# Nanobody variants against an excinuclease ABC subunit C domain protein

The target is the bacterial Excinuclease ABC, C subunit domain protein.

Target sequence: METSESRGPCSLYILYSEEADRYYAGISRDPYRRLAFHNSMERGFTSRYRPWKLLYVKEYPSRIEAQRAEKKVKSWKSRKMTEKVIKGELSV

Starting nanobody, numbered sequentially along the chain: QLQLVESGGGLVQAGGSMRLSCAASGSIIGYVLGWHRQAPGKQRELVAAITNGGTLYDDSVKGRFTISRDNTKNTVYLQMNSLKVEDTAVYYCARKPLKPRDRKAYWGQGTQVTVSS

A model of the two together, with the target as the first chain:
């Protein structure tokens, strides 16, 4: 039996911090709660660069598919390619 | 500047349905659009967002609310079904910045939704 995170739909999300001028890509079964976590006043590196703005979300049928999309986005190491995904000019 | 005008709010009985509309004075194509709500004494919270990749919902509204858009009418909608008293709030439409250097989100004036028990 797998963990609940390995079952069911999973989403790729892309956030932006104006303060850091940085994108952040991640995956989550619950991207709404994940966004709230990144904007928490009490936690972590991302709390320093608040607010994080949601710019993109796409649901995949499985975590494996979401992970492939996340890996693809991160592998480019490119703001321009990330921006093409956000604008809908590039599919992942 | 871009103007967003919400409509469709009002009083509704619990269990009922309501559709909010948000008409934009300019293009919404390519932008992240959202509905937020603010109950008295509470912070404004994201309810639903629509991006070029798909939609996102707060867990408390998932399955009951549907965000959609009509790009030809520059309008975004929120269909609200199975309304609960806790859905009572002022609902705001937003067009969020898409590009990193664009710092300003545009907001409507809000429309009141009141759900009576």
């Amino acid at each position: 039996m797998e963990t609940s995170e390995s079952r069911g739909p999973c989403s790729l999300y892309i956030l932006y911090s104006e303060e850091a001028d940085r994108y952040y890509a991640g995956i989550s079964r619950d991207p709404y709660r994940r966004l709230a976590f990144h904007n928490s006043m009490e936690r972590g590196f991302t709390s320093r660069y608040r607010p994080w703005k949601l710019l993109y979300v796409k649901e995949y049928p499985s975590r494996i598919e979401a992970q492939r999309a996340e890996k693809k986005v991160k592998s480019w190491k490119s703001r321009k390619m990330t921006e093409k995904v956000i604008k809908g000019e590039l599919s992942v | 500047q871009l103007q967003l005008v919400e409509s469709g709010g009002g009083l509704v009985q619990a269990g009922g349905s309501m559709r909010l509309s948000c008409a934009a004075s300019g293009s919404i194509i390519g932008y992240v659009l959202g509905w937020h709500r603010q109950a008295p004494g509470k912070q404004r919270e994201l309810v639903a967002a629509i991006t070029n990749g798909g939609t996102l919902y707060d867990d408390s509204v998932k399955g009951r609310f549907t965000i959609s858009r009509d790009n030809t009418k520059n309008t975004v909608y929120l269909q609200m079904n199975s309304l609960k008293v806790e859905d009572t709030a002022v609902y705001y439409c937003a067009r969020k910045p898409l590009k990193p250097r664009d710092r300003k989100a545009y907001w409507g004036q809000g429309t009141q939704v009141t759900v009576s028990s």

All structures and binding outcomes here are computed predictions, with no experiments behind them.

## Round 1: L98M

Predicted affinity following L98M turns out essentially unchanged, so the parent sequence stays. In the binder's CDR3, Leu98 grazes target Leu55, Ile86 and Lys87. The more flexible methionine settles against Lys87, to no evident benefit.

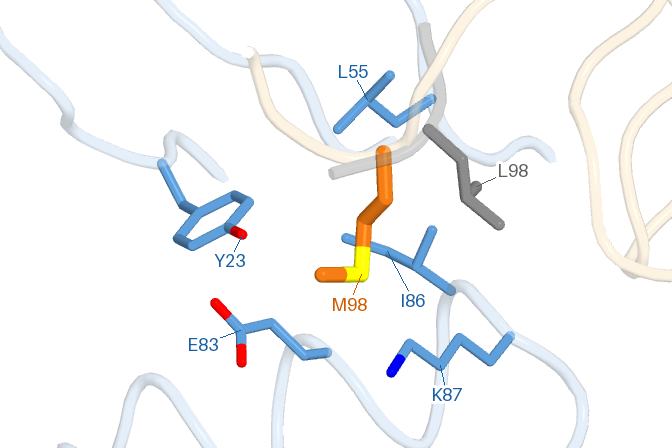
L98M, with the old side chain gray, the new one orange, and target residues including Leu55, Ile86 and Lys87 blue. Throughout, dashed lines are the polar contacts of just the one model drawn; the discussion ignores those that don't recur across predictions.

## Round 2: G53R/D102S

For the binder carrying G53R/D102S, modelled association is strongly disfavored relative to the parent sequence. CDR2 Gly53 lies lightly against target strand residues Tyr56 to Lys58, and CDR3 Asp102 brushes target Lys53. The variant cannot be placed reliably. Arginine may crowd the strand, but neither mutation is tested alone.

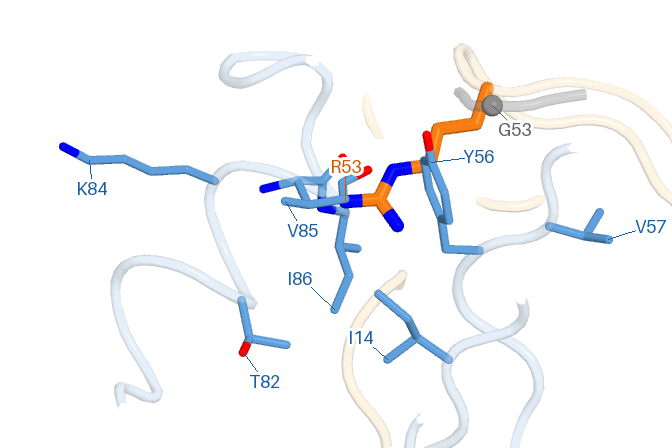
G53R laid onto the parent's pose, near target Tyr56, Val57 and Ile86.

## Round 3: L56V

Following L56V, the binder is predicted to bind more weakly. Both leucine and valine at this CDR2 position rest against target Pro31, Tyr32 and Leu54, so the contacts alone do not explain the loss. The shorter valine may fill this hydrophobic patch less snugly.

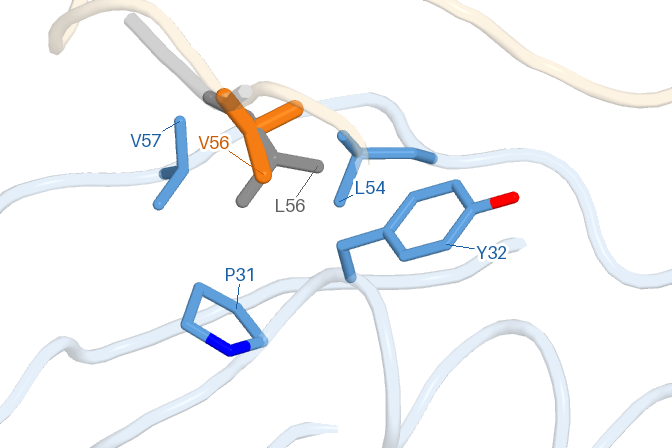
L56V beside target Pro31, Tyr32, Leu54 and Val57.

## Round 4: L98I/A105D

With L98I/A105D, binding is expected to increase, and both CDR3 mutations enter the parent sequence. Ile98 leans on target Lys87, which leucine only grazes. Ala105 has no lasting contact, whereas Asp105 forms a salt bridge with target Lys53. That charge pair is a plausible contributor, although the two effects are not separated.

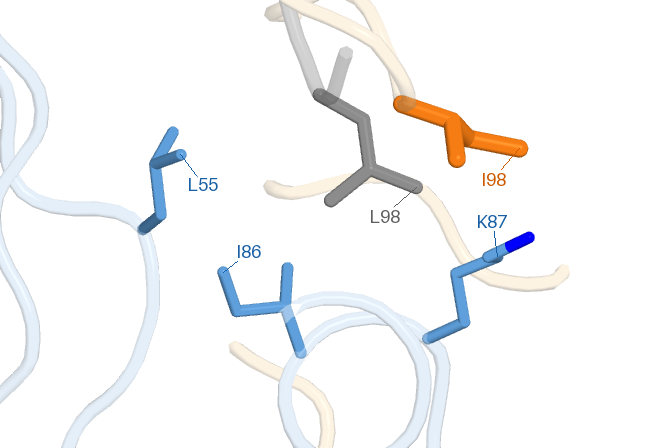
L98I beside target Leu55, Ile86 and Lys87.

## Round 5: V32W/D105Y

In short, the prediction for V32W/D105Y is far worse. In the parent, CDR1 Val32 sits against target Leu55 and binder Asp105 pairs with target Lys53; the variant has no dependable bound model. Tryptophan may be too bulky and tyrosine cannot form the salt bridge, so either could be responsible.

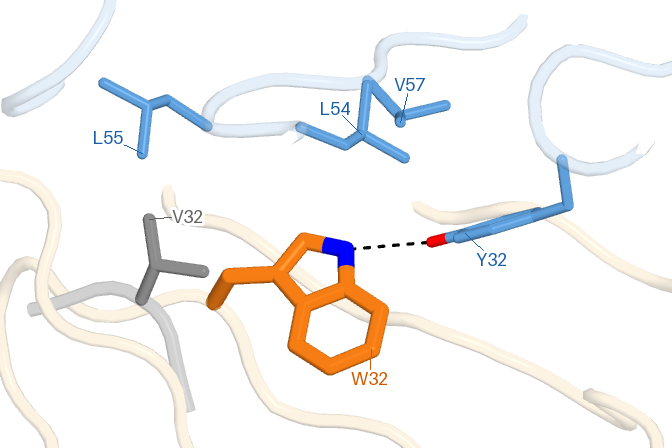
V32W near target Tyr32, Leu54, Leu55 and Val57.

## Round 6: N52W/D58W

The binder with N52W/D58W is predicted to be comparable to the parent sequence, which is retained. In CDR2, Trp52 keeps Asn52's packing against target Lys87 and Gly88 but loses its hydrogen bonds to the Ile86 and Lys87 backbone. Trp58 likewise stays against target Tyr32 without Asp58's hydrogen bond. Added nonpolar surface may offset the lost bonds.

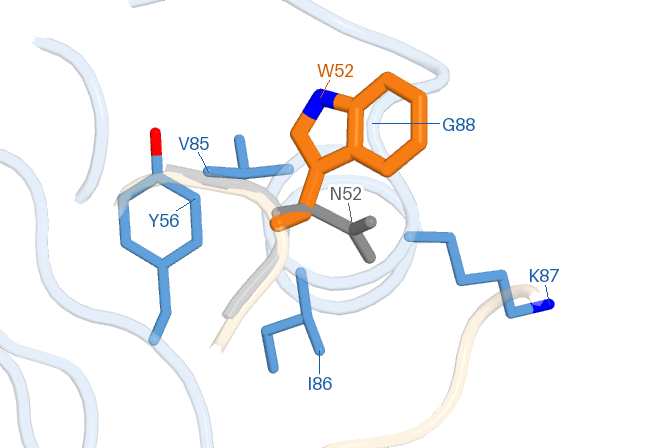
N52W beside target Ile86, Lys87 and Gly88.

## Round 7: D58L

Computed affinity following D58L turns out higher, and the mutation is carried forward. Leu58 keeps the packing against target Tyr32 but gives up the hydrogen bond, while binder Leu56 loses contact with target Val57. The gain may arise because leucine is cheaper than a carboxylate to shield from water beside an aromatic ring.

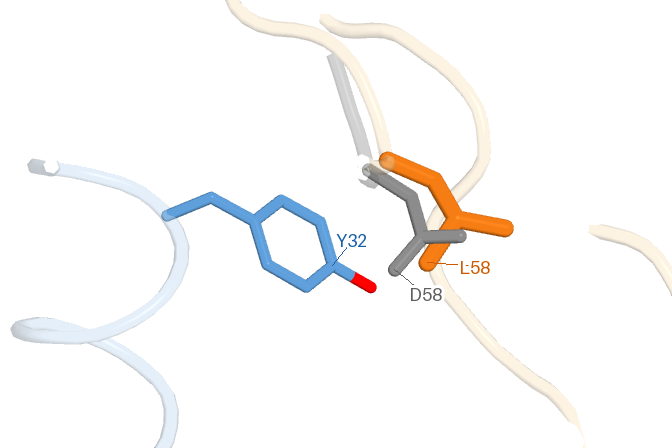
D58L beside target Tyr32.

## Round 8: I98F/R103Y

For the binder carrying I98F/R103Y, predicted association is on par with the parent sequence, and neither mutation is kept. Ile98 now contacts target Ile86 and Lys87, whereas Phe98 holds only Lys87. Also in CDR3, Tyr103 retains arginine's contact with target Glu18, adding packing against Tyr16 and a backbone hydrogen bond to Lys53. The gains and the loss may cancel.

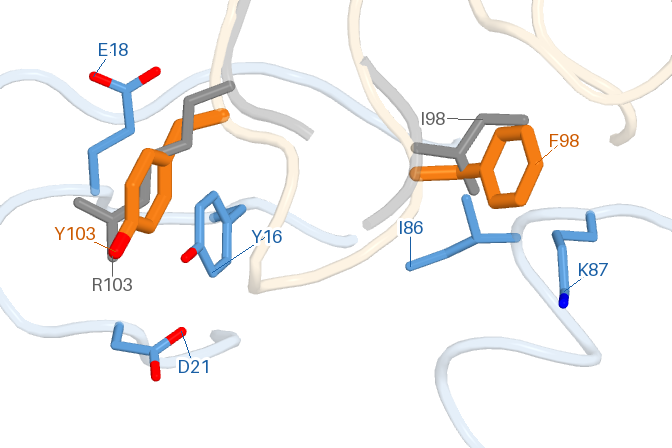
I98F/R103Y with target Tyr16, Glu18, Ile86 and Lys87.

## Round 9: G54V

Following G54V, the binder is predicted to bind far more weakly. CDR2 Gly54 shares a backbone-to-backbone hydrogen bond with target Val57, and with valine no convincing complex emerges. This close approach to the target strand probably needs glycine's small size or backbone flexibility.

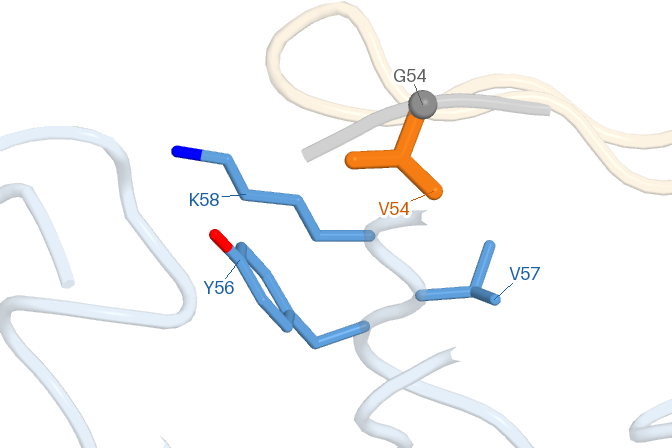
G54V laid onto the parent's pose, beside target Tyr56, Val57 and Lys58.

## Round 10: R103K

With R103K, binding is expected to stay level, and the parent sequence stands. Lysine lies against target Glu18 as arginine does, consistent with swapping one long, positive side chain for another. Binder Leu56 regains contact with target Val57, without apparent advantage.

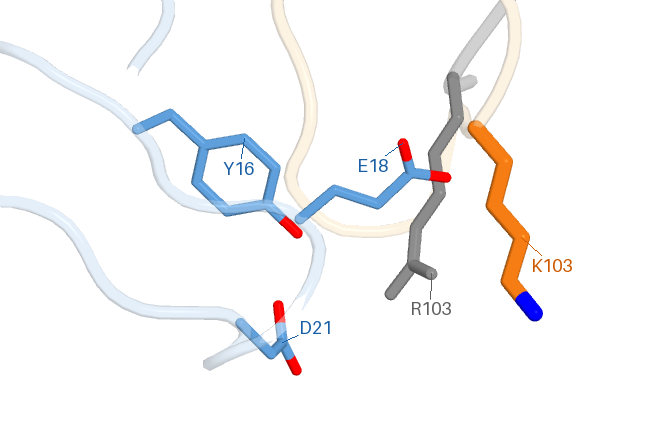
R103K near target Tyr16, Glu18 and Asp21.

## Round 11: K99I

In a word, the prediction for K99I is better, and it joins the parent sequence. CDR3 Lys99 holds a positive charge near target Lys87. Isoleucine instead nestles against Glu83 and Lys87 on the target helix, and binder Leu56 recovers its contact with target Val57. Relief of repulsion and added packing probably both help.

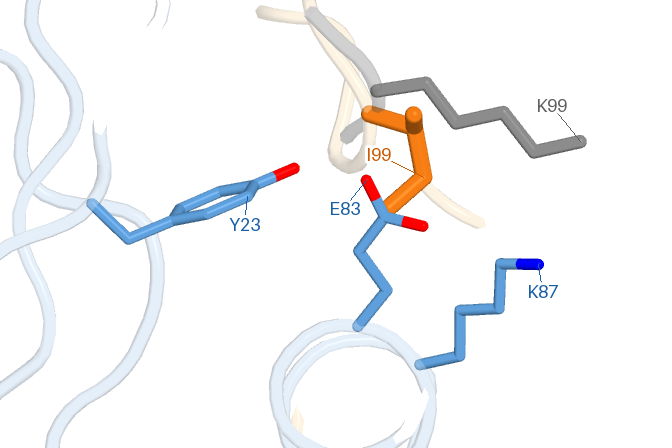
K99I beside target Tyr23, Glu83 and Lys87.

## Round 12: R101K/R103K

The binder with R101K/R103K is modelled as comparable to the parent sequence and is not adopted. CDR3 Arg101 sits near the similarly charged target Arg79, while Lys101 has no persistent partner. Binder position 103 goes from no stable contact to a glancing one with target Glu18. Both swaps preserve charge, which may explain the lack of effect.

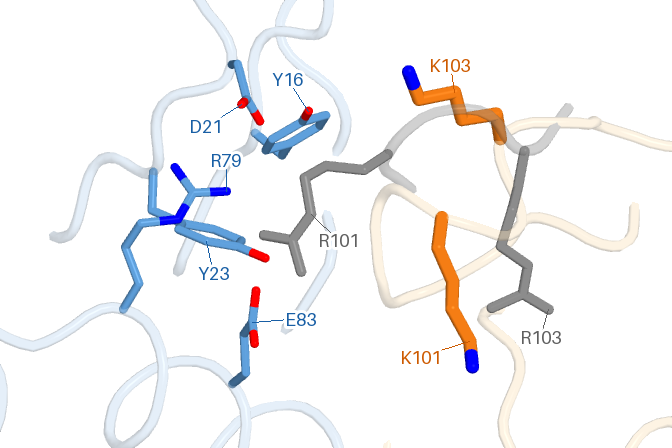
R101K/R103K near target Tyr16, Asp21, Tyr23 and Arg79.

## Round 13: N52T/Y57W/I98L

Predicted affinity following N52T/Y57W/I98L turns out higher, and all three mutations are kept. Thr52 preserves the hydrogen bond to the target's Ile86 backbone and the packing against Lys87 and Gly88, but drops the bond to Lys87. CDR2 position 57 only skims target Tyr32 with either ring, and Leu98 meets target Ile86 and Lys87 just as isoleucine does. These contacts leave the improvement unexplained.

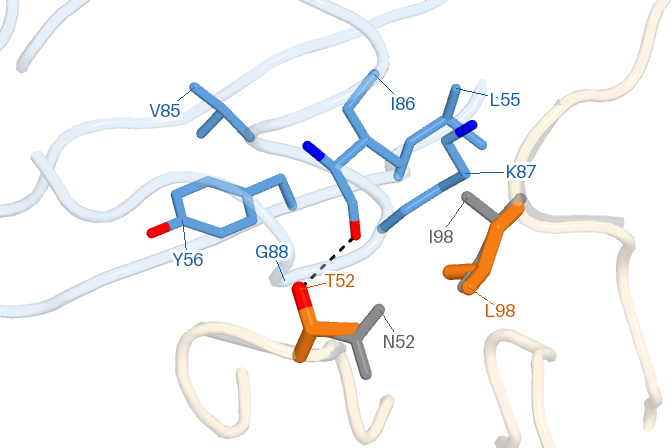
N52T/I98L with target Leu55, Ile86, Lys87 and Gly88.

## Round 14: G54F/P100W/R103N

For the binder carrying G54F/P100W/R103N, computed association is heavily disfavored relative to the parent sequence. In the parent, Gly54 bonds to the target's Val57 backbone, CDR3 Pro100 rests on target Tyr16 and Leu55, and Arg103 brushes target Glu18. The variant finds no trustworthy orientation. Losing glycine could suffice, given G54V, though the other mutations may contribute.

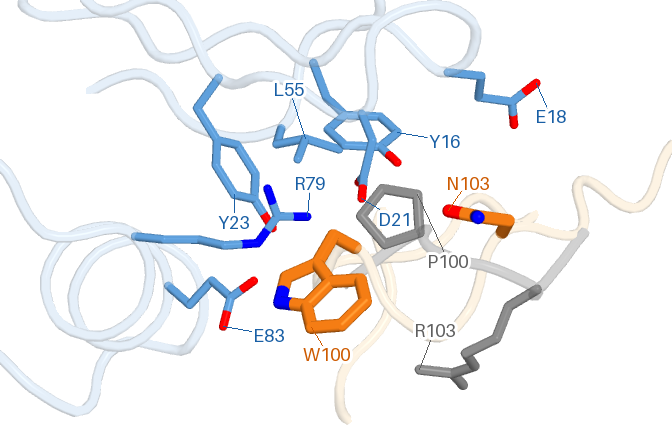
P100W/R103N laid onto the parent's pose, near target Tyr16, Glu18, Tyr23 and Leu55.

## Round 15: T52D/L56S/L58D

Following T52D/L56S/L58D, the binder is predicted to bind much more weakly. In the parent, Thr52 bonds to the target's Ile86 backbone, Leu56 covers target Pro31, Tyr32, Leu54 and Val57, and Leu58 also meets Tyr32. The variant's bound geometry is uncertain. Making both leucines polar probably strips hydrophobic cover from this patch, although each mutation's share is unknown.

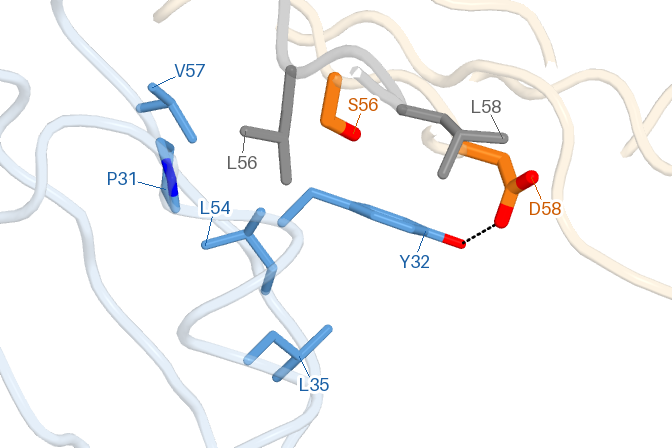
L56S/L58D beside target Pro31, Tyr32, Leu54 and Val57.

## Round 16: L58D/I99R

With L58D/I99R, binding is expected to decrease sharply relative to the parent sequence. Asp58 restores the hydrogen bond to target Tyr32, but Arg99 loses isoleucine's packing against target Glu83 and Lys87. Binder Leu56 and Leu98 also let go of target Val57 and Ile86, respectively.

New contacts from binder Thr52, Pro100 and Arg103 to the target's Val85 backbone, Tyr23 and Glu18 do not compensate. Both mutations plausibly hurt, since one reverses D58L and the other returns a positive charge to position 99.

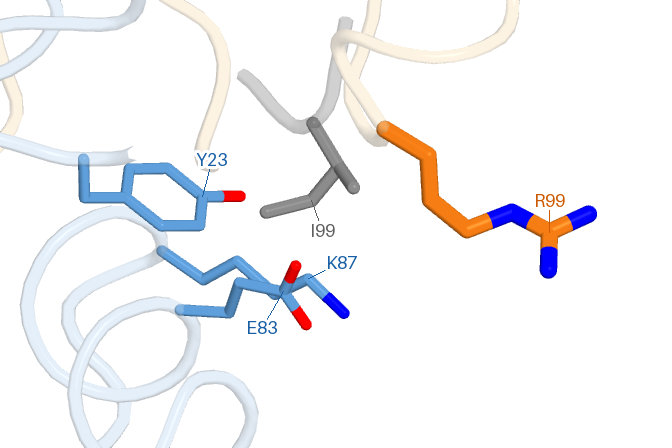
I99R near target Tyr23, Glu83 and Lys87.

## The resulting design

The best design comes from round 13. It differs from the start by N52T/Y57W/D58L/K99I/A105D and is predicted to bind far better, with a confidently modelled interface.

Final sequence: QLQLVESGGGLVQAGGSMRLSCAASGSIIGYVLGWHRQAPGKQRELVAAITTGGTLWLDSVKGRFTISRDNTKNTVYLQMNSLKVEDTAVYYCARKPLIPRDRKDYWGQGTQVTVSS

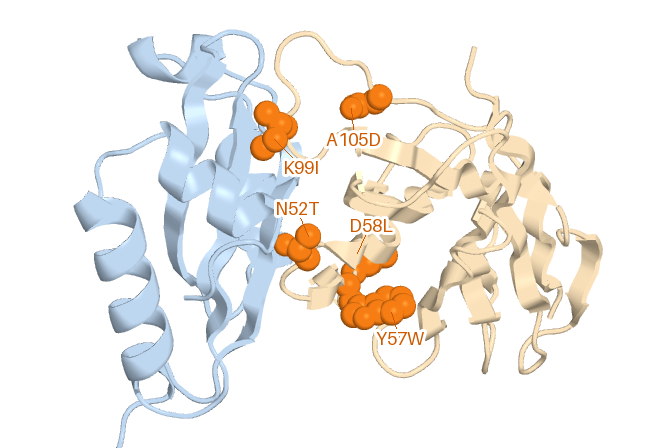
The whole final complex, with the target pale blue, the binder pale orange, and side chains that differ from the start as orange spheres.

## What this target wants from a binder

The predictions favor a CDR2 that lies close along the target strand, with binder Thr51 and Gly54 hydrogen-bonded to the backbone of target Val57. They favor leucines at binder positions 56 and 58 around target Tyr32, which framework Leu46 also contacts. Binder Val32 rests on target Leu55, and Thr52 offers a small polar group to the target's Ile86 backbone.

In CDR3, the preferred design places aliphatic Leu98 and Ile99 against the target helix bearing Lys87, Pro100 against target Tyr16 and Leu55, and acidic Asp105 opposite target Lys53. Binder Arg101 pairs with target Asp21 in the final model, although positions 98, 101 and 103 all tolerate some substitution.

The predictions argue against replacing binder Gly54, shortening Leu56, or placing aspartate at 58 or a positive charge at 99. Bulky residues at binder positions 32, 53 and 100 also look risky, though that evidence comes only from combined mutations.